# Side-chain replacements in an antibody Fv against a DUF4258 protein

The target was a DUF4258 domain-containing protein from Candidatus Gottesmanbacteria, or possibly one domain of it: MRLVFSDHAKRRMNERKISKILVKGVVEAFDYKFLDVLTKHIVFVKSMMFRREKRYIAVSVDEREEEYIVVSVHPIRDRDFSSRIESGRWI

The starting Fv, numbered sequentially along each chain: VH: QVQLQQSGGGSVKPGGSLKLSCSASGFTVSNKLMSWVRQTPEKRLEWVASMNVDSTAKYPDTVKGRFTISRDTVKNIVYLQMSSLRSEDTAMYYCVRYGPGSAYWGQGTTVTVSS VL: DVLLTQTPLSLPVSLGEQASISCRSSQSLVDDDGITKLEWYLQKPGQSPKLLIYKASNRASGVPDRFSGSGSGTDFTLKISRVEAEDLGIYYCFQDLSDPDTFGGGTKLEIK

Backbone model:
């Protein structure tokens, strides 16, 4: 599945110093795959070292026929990860 | 009704070990971020362990290598194994379950480390 | 580590008065998504701590509306508009911006 980056995602990735290689690694070797019931995006999550801290890295994509459009990339805290699952937002 | 019932505290000499238990009802421990927080005699609160839904455990440097969080998903119990205990580990130990806009704390278990 | 400094250490009040408790952080508690990772807890005598406020200003379920949290960045305030007897105890601020999670030193709310 080909990855395409939205202008918003590119801007945030540059601000956060997140490479396209890191994002590709999350999508290809994810620990979790969710549906975000609010946005209807697919969310890939991988636990990895980020800025000297073990974080969940969440990559939200909009699925097209032959591609994923990367719409956001978020390092998230442990509590936020568990909260998204507990509330039923990520299924 | 979410409840956390703690047990396993006590008195021990420096260098000793204790295993604390936190029995959960009203939810499944494997689906939640579970943590241990201690309160010193001076009433300071300090996070000492957490385990997330993926079984990833974290510890502050003050206890890393001496404390181990674990869980038994069949019995629905979270544990804190404490070893190489020091006098500064004397505290009331709480198990904590976090949720969206919520936090549930057990009743606390006293650990005393003294010669 | 993120240091949280609470003032005052002890706050004597009369029932029905307003109380105000301050928490100052050594660094901004606003994350990359603009969310403030600051909470307030109350520990009543003989009880475990209970969550009052999350994300700096949101009341947890069942918390009376006389409790309000405010502030952003590094300076935060918990206000109790009319203190009742069940409000007495030790108040703690807490941050979940970065590891290790840390608490403030506490503010004891007590009757004059």
């Amino acid at each position: 599945m080909r990855l395409v980056f939205s202008d918003h995602a590119k801007r945030r990735m540059n601000e956060r110093k997140i490479s396209k290689i890191l994002v590709k690694g999350v999508v290809e070797a994810f620990d979790y795959k969710f549906l975000d019931v609010l946005t209807k995006h697919i969310v890939f999550v991988k636990s990895m070292m980020f800025r000297r801290e073990k974080r969940y890295i969440a990559v939200s994509v909009d699925e097209r026929e032959e591609e994923y459009i990367v719409v956001s990339v978020h390092p998230i805290r442990d509590r936020d990860f568990s909260s998204r699952i507990e509330s039923g937002r990520w299924i | 009704q979410v409840q956390l019932q703690q047990s396993g505290g006590g008195s021990v000499k420096p260098g000793g070990s204790l295993k604390l238990s936190c029995s959960a009802s009203g939810f499944t421990v494997s689906n939640k971020l579970m943590s241990w927080v201690r309160q010193t005699p001076e009433k300071r609160l300090e996070w000492v362990a957490s385990m997330n839904v993926d079984s990833t455990a974290k510890y502050p440097d003050t206890v890393k290598g001496r404390f181990t969080i674990s869980r038994d998903t069949v019995k629905n119990i979270v544990y804190l194994q404490m070893s190489s205990l020091r006098s500064e580990d004397t505290a009331m130990y709480y198990c904590v379950r976090y949720g969206p806009g919520s936090a549930y704390w057990g009743q606390g278990t006293t650990v005393t480390v003294s010669s | 580590d993120v240091l949280l400094t609470q003032t005052p250490l002890s706050l004597p009040v009369s029932l029905g008065e307003q109380a105000s408790i301050s928490c100052r952080s050594s660094q901004s508690l606003v994350d990359d998504d603009g969310i403030t990772k600051l909470e307030w807890y109350l520990q009543k005598p003989g009880q475990s701590p209970k969550l009052l406020i999350y994300k700096a200003s949101n009341r947890a379920s069942g918390v009376p509306d006389r409790f309000s949290g405010s502030g952003s960045g590094t300076d935060f305030t918990l206000k109790i508009s009319r203190v009742e007897a069940e409000d007495l105890g030790i108040y703690y601020c807490f941050q979940d911006l970065s590891d290790p999670d840390t608490f403030g030193g506490g503010t004891k709310l007590e009757i004059k």

Nothing here was measured in a lab, and all structures and changes in binding are computed predictions.

Trial 1. The replacement was heavy-chain T56I, at a CDR-H2 threonine with no steady target contact. Predicted affinity rose, and this design became the current lead. The isoleucine packed against target K54, probably supplying a greasy surface for the lysine's hydrocarbon stem. Nearby, heavy-chain D54 gained a hydrogen bond to target Y32, which may also have helped.

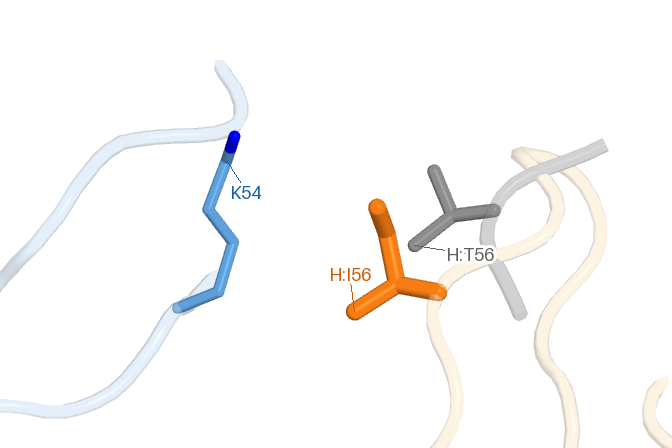
Heavy-chain T56I beside target K54, with the old side chain in gray, the new one in orange and the target in blue. Each close-up shows one of several predicted models, with close polar atoms joined by dashes; the description keeps to bonds found in a majority of the models.

Trial 2. Heavy-chain L33F changed a CDR-H1 leucine that rested on target D78 and R79. The result was a predicted gain, and F33 joined I56 in the current lead. The phenylalanine had the same partners, so its broad ring may simply have covered them better. Heavy-chain V53 also reached target S82, although I56 slipped off target K54.

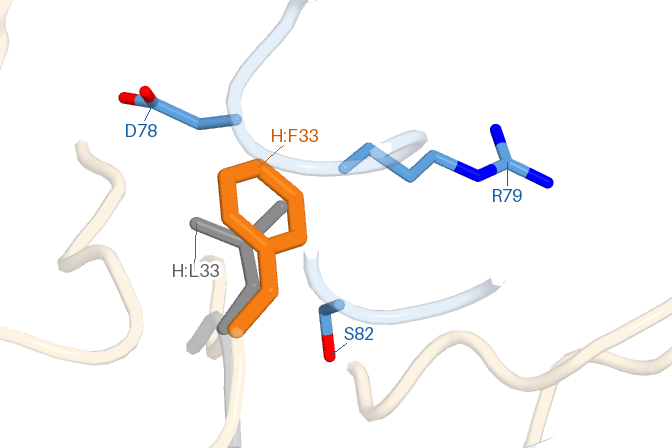
Heavy-chain L33F with target D78, R79 and S82.

Trial 3. In CDR-L3, light-chain L97D replaced a leucine whose backbone hydrogen-bonded to target R77. The design ranked about the same and was not kept. Aspartate preserved that bond but formed no salt bridge with the arginine, suggesting that the side chain mattered little here.

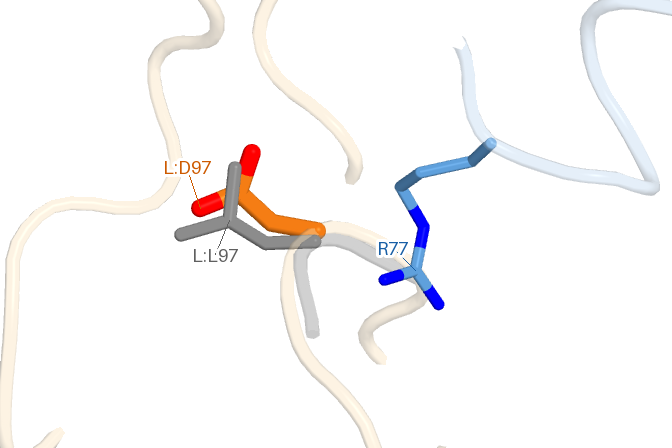
Light-chain L97D near target R77.

Trial 4. Light-chain D96K reversed a charge in CDR-L3. The aspartate had formed salt bridges with target R77 and R79 and a backbone hydrogen bond to R77, while sitting near the like charge of target D80. Predicted affinity fell sharply, so D96 stayed. Lysine kept the backbone bond but lost the bridges and pressed its positive charge against R79. Attraction had probably turned into repulsion.

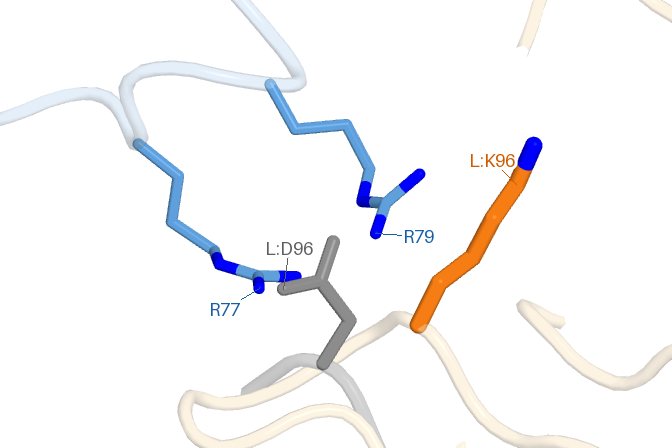
Light-chain D96K with target R77 and R79.

Trial 5. Light-chain L97I returned to the leucine with the backbone bond to target R77. The modelled interaction was essentially unchanged, and the current lead stood. Isoleucine only grazed R77, so even that bond seemed dispensable.

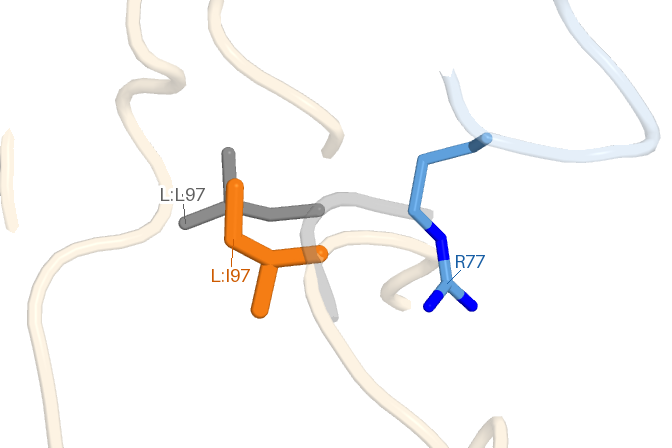
Light-chain L97I next to target R77.

Trial 6. Heavy-chain N52M altered a CDR-H2 asparagine that lay against target Y56 and D78 and hydrogen-bonded to D78. A large predicted loss followed, and the replacement was dropped. Methionine reached further, to target F81 and S82, but gave up the hydrogen bond. Heavy-chain D54 also lost its hold on target Y32, and heavy-chain K58 its salt bridge with target E53. The longer, nonpolar side chain probably disturbed the fit of the whole loop.

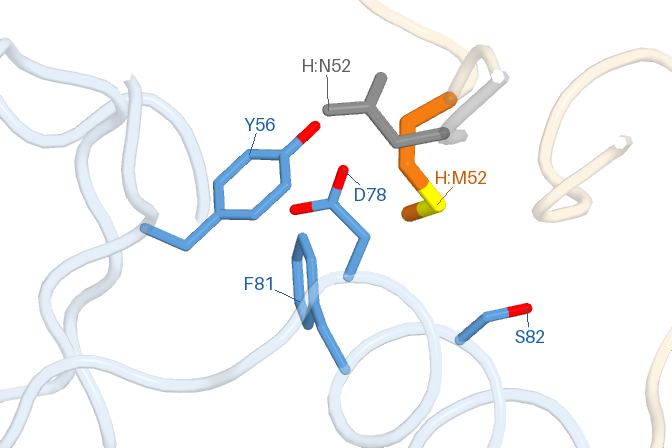
Heavy-chain N52M among target Y56, D78, F81 and S82.

Trial 7. Heavy-chain N52S came together with light-chain D33E/D101T. The asparagine sat on target Y56 and D78, D33 in CDR-L1 brushed target R12, H74 and R84, and D101 in CDR-L3 formed a salt bridge with target R77. The modelled interaction got stronger, and all three entered the current lead. Serine hydrogen-bonded to Y56 and still touched D78. The longer glutamate packed on H74 and made a salt bridge with R84, while threonine gave up the bridge to R77. The new polar contacts may have outweighed that loss, but no single replacement could be credited.

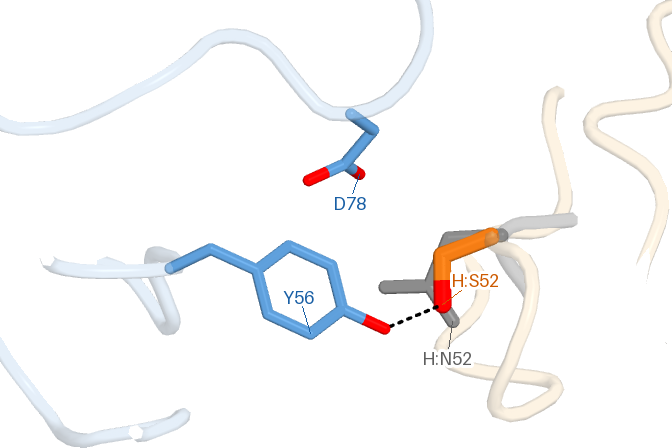
Heavy-chain N52S with target Y56 and D78.

Trial 8. Heavy-chain F33P/S52G/Y98S touched all three heavy-chain loops. F33 had covered target D78 and R79, with a backbone hydrogen bond to target S82. S52 had bonded to target Y56, and Y98 had leaned on R79. The design ranked far worse and was discarded. No reliable binding arrangement emerged, so there were no new contacts to read. Removing both rings from R79 while changing backbone flexibility with proline and glycine may have been too disruptive.

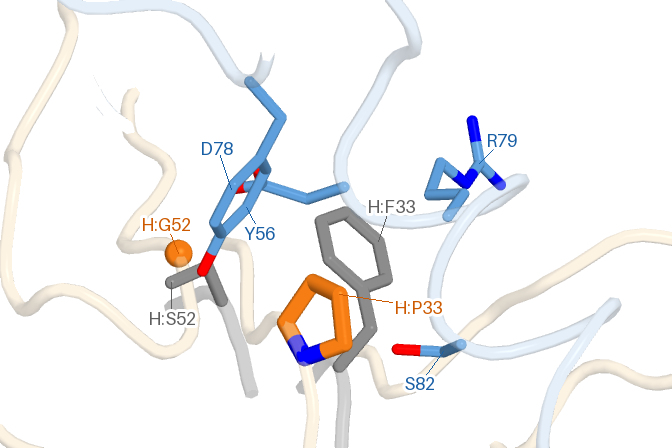
Heavy-chain F33P/S52G with target Y56, D78, R79 and S82.

Trial 9. Heavy-chain F33Y added a hydroxyl to the ring lying on target D78 and R79. Predicted affinity held level, and F33 remained. Tyrosine reproduced the packing and the backbone bond to target S82, while its hydroxyl found no partner. The ring appeared to be the useful part.

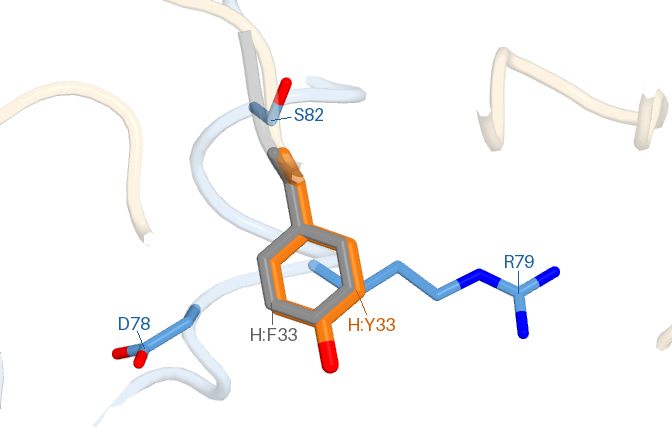
Heavy-chain F33Y against target D78, R79 and S82.

Trial 10. This trial combined heavy-chain I56P/P100L with light-chain D31E. In the current lead, I56 packed on target K54, P100 in CDR-H3 lay against target E86 and S87, and D31 in CDR-L1 sat near the like charge of target D80. The modelled interaction became much weaker, and none was kept. P56 still touched K54, but L100 barely reached S87 and E31 had no steady contact. Heavy-chain S52 also let go of target Y56. Adding one proline and removing another may have reshaped both loops, though the effects could not be separated.

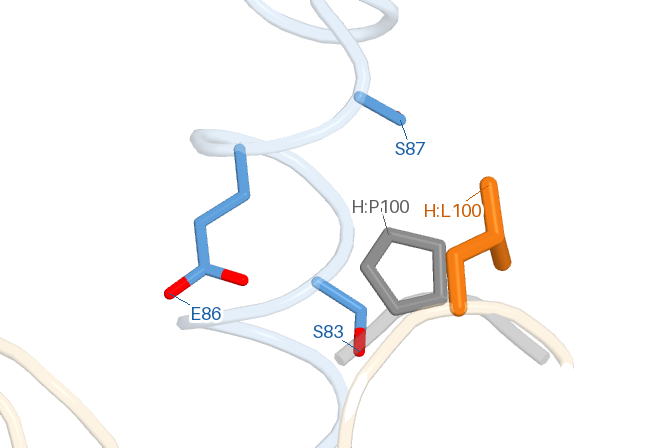
Heavy-chain P100L near target S83, E86 and S87.

Trial 11. Heavy-chain S52L replaced the serine that touched target D78 and hydrogen-bonded to target Y56. Predicted affinity fell, leaving serine in place. Leucine packed on both residues and on target F81, but could not make the hydrogen bond. Heavy-chain V53 lost target F81 and S82, and heavy-chain D54 lost its bond to target Y32. As with methionine, nonpolar bulk here seemed to cost the neighbors their contacts.

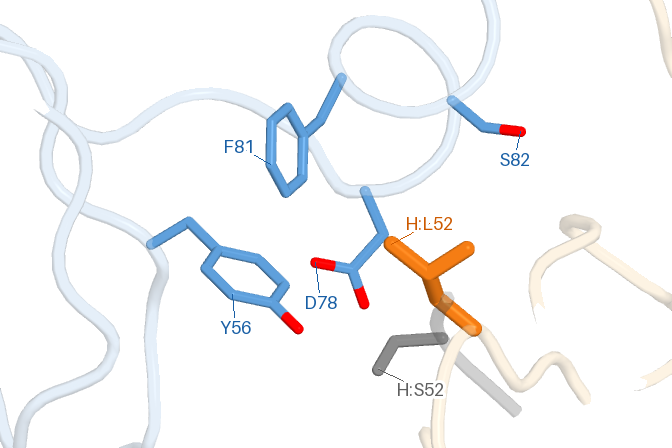
Heavy-chain S52L among target Y56, D78, F81 and S82.

Trial 12. Heavy-chain I56S/G99L was paired with light-chain T101D. The isoleucine rested on target K54, while G99 in CDR-H3 only skimmed target E86 and T101 only skimmed target R77. The combination ranked worse and was set aside. Each new residue found a partner: serine hydrogen-bonded to K54, leucine packed on E86, and aspartate restored the salt bridge to R77. However, heavy-chain D54 came away from target Y32, and heavy-chain K58 lost its bridge to target E53. Those CDR-H2 losses may have outweighed the additions, whichever replacement caused them.

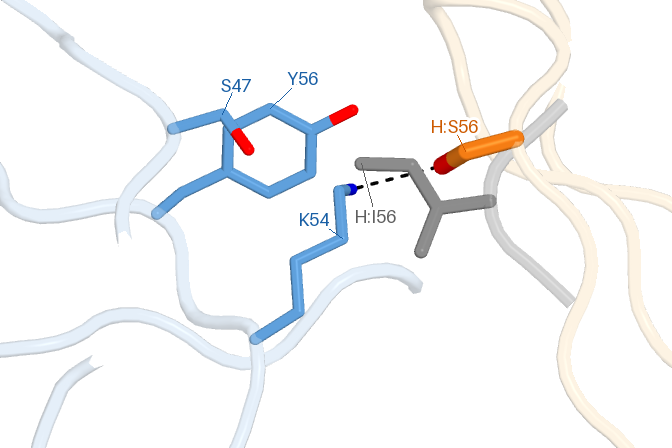
Heavy-chain I56S with target S47, K54 and Y56.

Trial 13. Light-chain D99Y removed a CDR-L3 aspartate that formed a salt bridge with target R77 but lay close to negatively charged target E53. There was no clear predicted gain or loss, so the current lead was unchanged. Tyrosine packed on target R77 and D78 and hydrogen-bonded to D78. These contacts, with relief from the like charge, plausibly made up for the missing bridge.

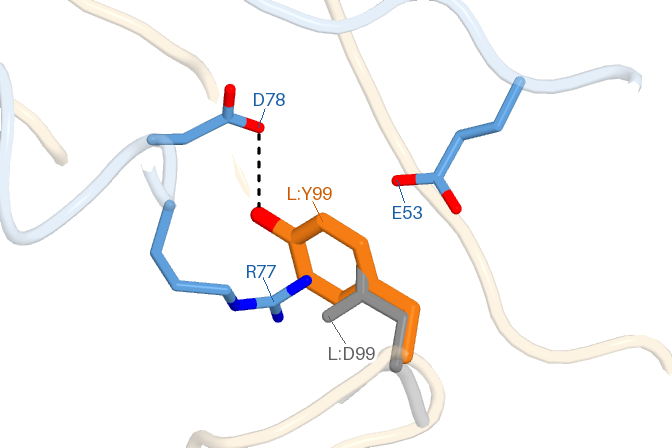
Light-chain D99Y with target E53, R77 and D78.

Trial 14. Heavy-chain D54Y changed the CDR-H2 aspartate that packed against and hydrogen-bonded to target Y32 and Y56. The modelled interaction weakened, and the aspartate was retained. The new ring touched both tyrosines as well as target F81 and I85, but only the backbone bond to Y56 survived. Wider packing apparently could not replace the carboxylate's hydrogen bonds.

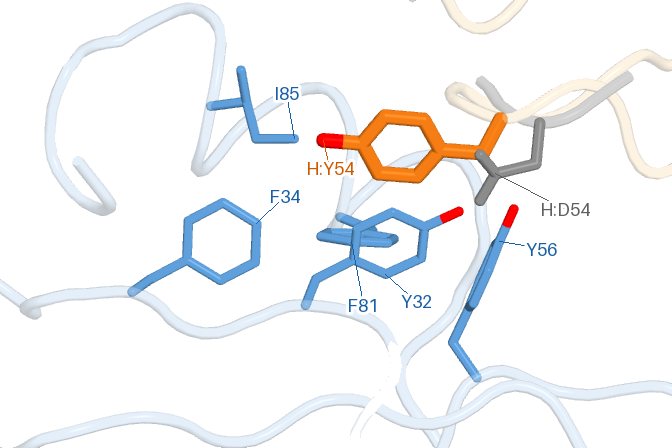
Heavy-chain D54Y among target Y32, F34, Y56, F81 and I85.

Trial 15. Light-chain S98A took the hydroxyl off a CDR-L3 serine that hardly touched target R77. The design ranked on a par with the current lead and was not adopted. Alanine was just as marginal a contact, suggesting that the hydroxyl had contributed little.

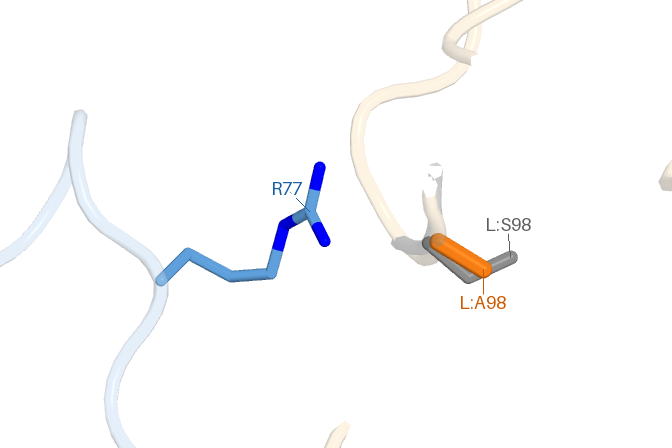
Light-chain S98A near target R77.

Trial 16. Heavy-chain K32N/I56W was joined by light-chain K37N. K32 in CDR-H1 lightly touched target S82 and E86, I56 packed on target K54, and K37 in CDR-L1 formed a salt bridge with target D80. Predicted affinity dropped steeply, and the replacements were rejected. N32 remained peripheral, tryptophan spread across target S47, K54, R55 and Y56, and N37 traded the bridge for a hydrogen bond to target R77. Heavy-chain S52 lost its bond to Y56, and light-chain D99 its bridge to R77. Crowding by tryptophan, the loss of the D80 pairing, or both could have been responsible.

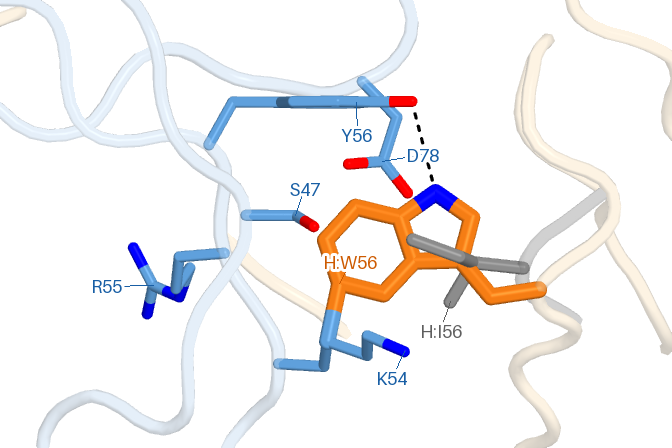
Heavy-chain I56W with target S47, K54, R55, Y56 and D78.

The best design overall came from trial 7 and carried heavy-chain L33F/N52S/T56I and light-chain D33E/D101T. It ranked far better than the start and had a confidently predicted interface.

Its sequence was: VH: QVQLQQSGGGSVKPGGSLKLSCSASGFTVSNKFMSWVRQTPEKRLEWVASMSVDSIAKYPDTVKGRFTISRDTVKNIVYLQMSSLRSEDTAMYYCVRYGPGSAYWGQGTTVTVSS VL: DVLLTQTPLSLPVSLGEQASISCRSSQSLVDDEGITKLEWYLQKPGQSPKLLIYKASNRASGVPDRFSGSGSGTDFTLKISRVEAEDLGIYYCFQDLSDPTTFGGGTKLEIK

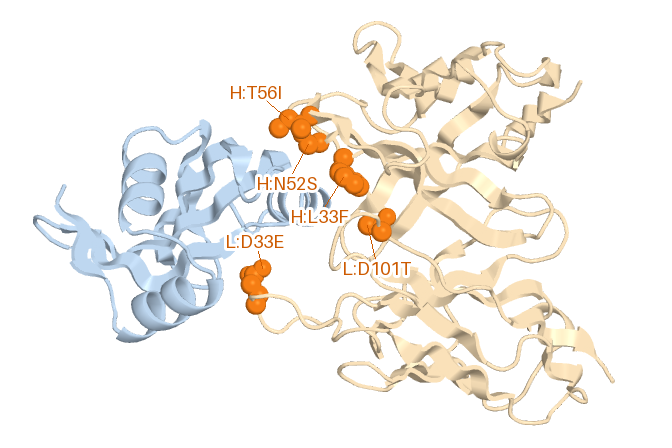
The final complex, with the target in pale blue, the binder in pale orange and the side chains that differ from the start as orange spheres.

Against this target, the predictions favored an acidic light-chain surface facing the arginines. Light-chain D96 at target R77 had the clearest support, and light-chain D32, E33 and E39 paired with target R16, R84 and R79, respectively. Basic residues met the target's acids: light-chain K37 at D80, heavy-chain K58 at E53 and D78, and heavy-chain R97 at E86. These other pairings were not tested individually.

On the heavy chain, the predictions favored an aromatic ring at position 33 over target D78 and R79, a small polar residue at 52 beside target Y56, aspartate at 54 bonding to target Y32 and Y56, and isoleucine at 56 by target K54. Heavy-chain Y98 and P100 added packing and were changed only in combinations that ranked far worse. Light-chain positions 97, 98 and 99 tolerated the replacements tried, without benefit.

The changes to avoid, by these predictions, were a positive charge at light-chain 96, nonpolar bulk at heavy-chain 52 and tyrosine at heavy-chain 54. Extra packing in CDR-H2 did not pay when it came at the expense of that loop's hydrogen bonds.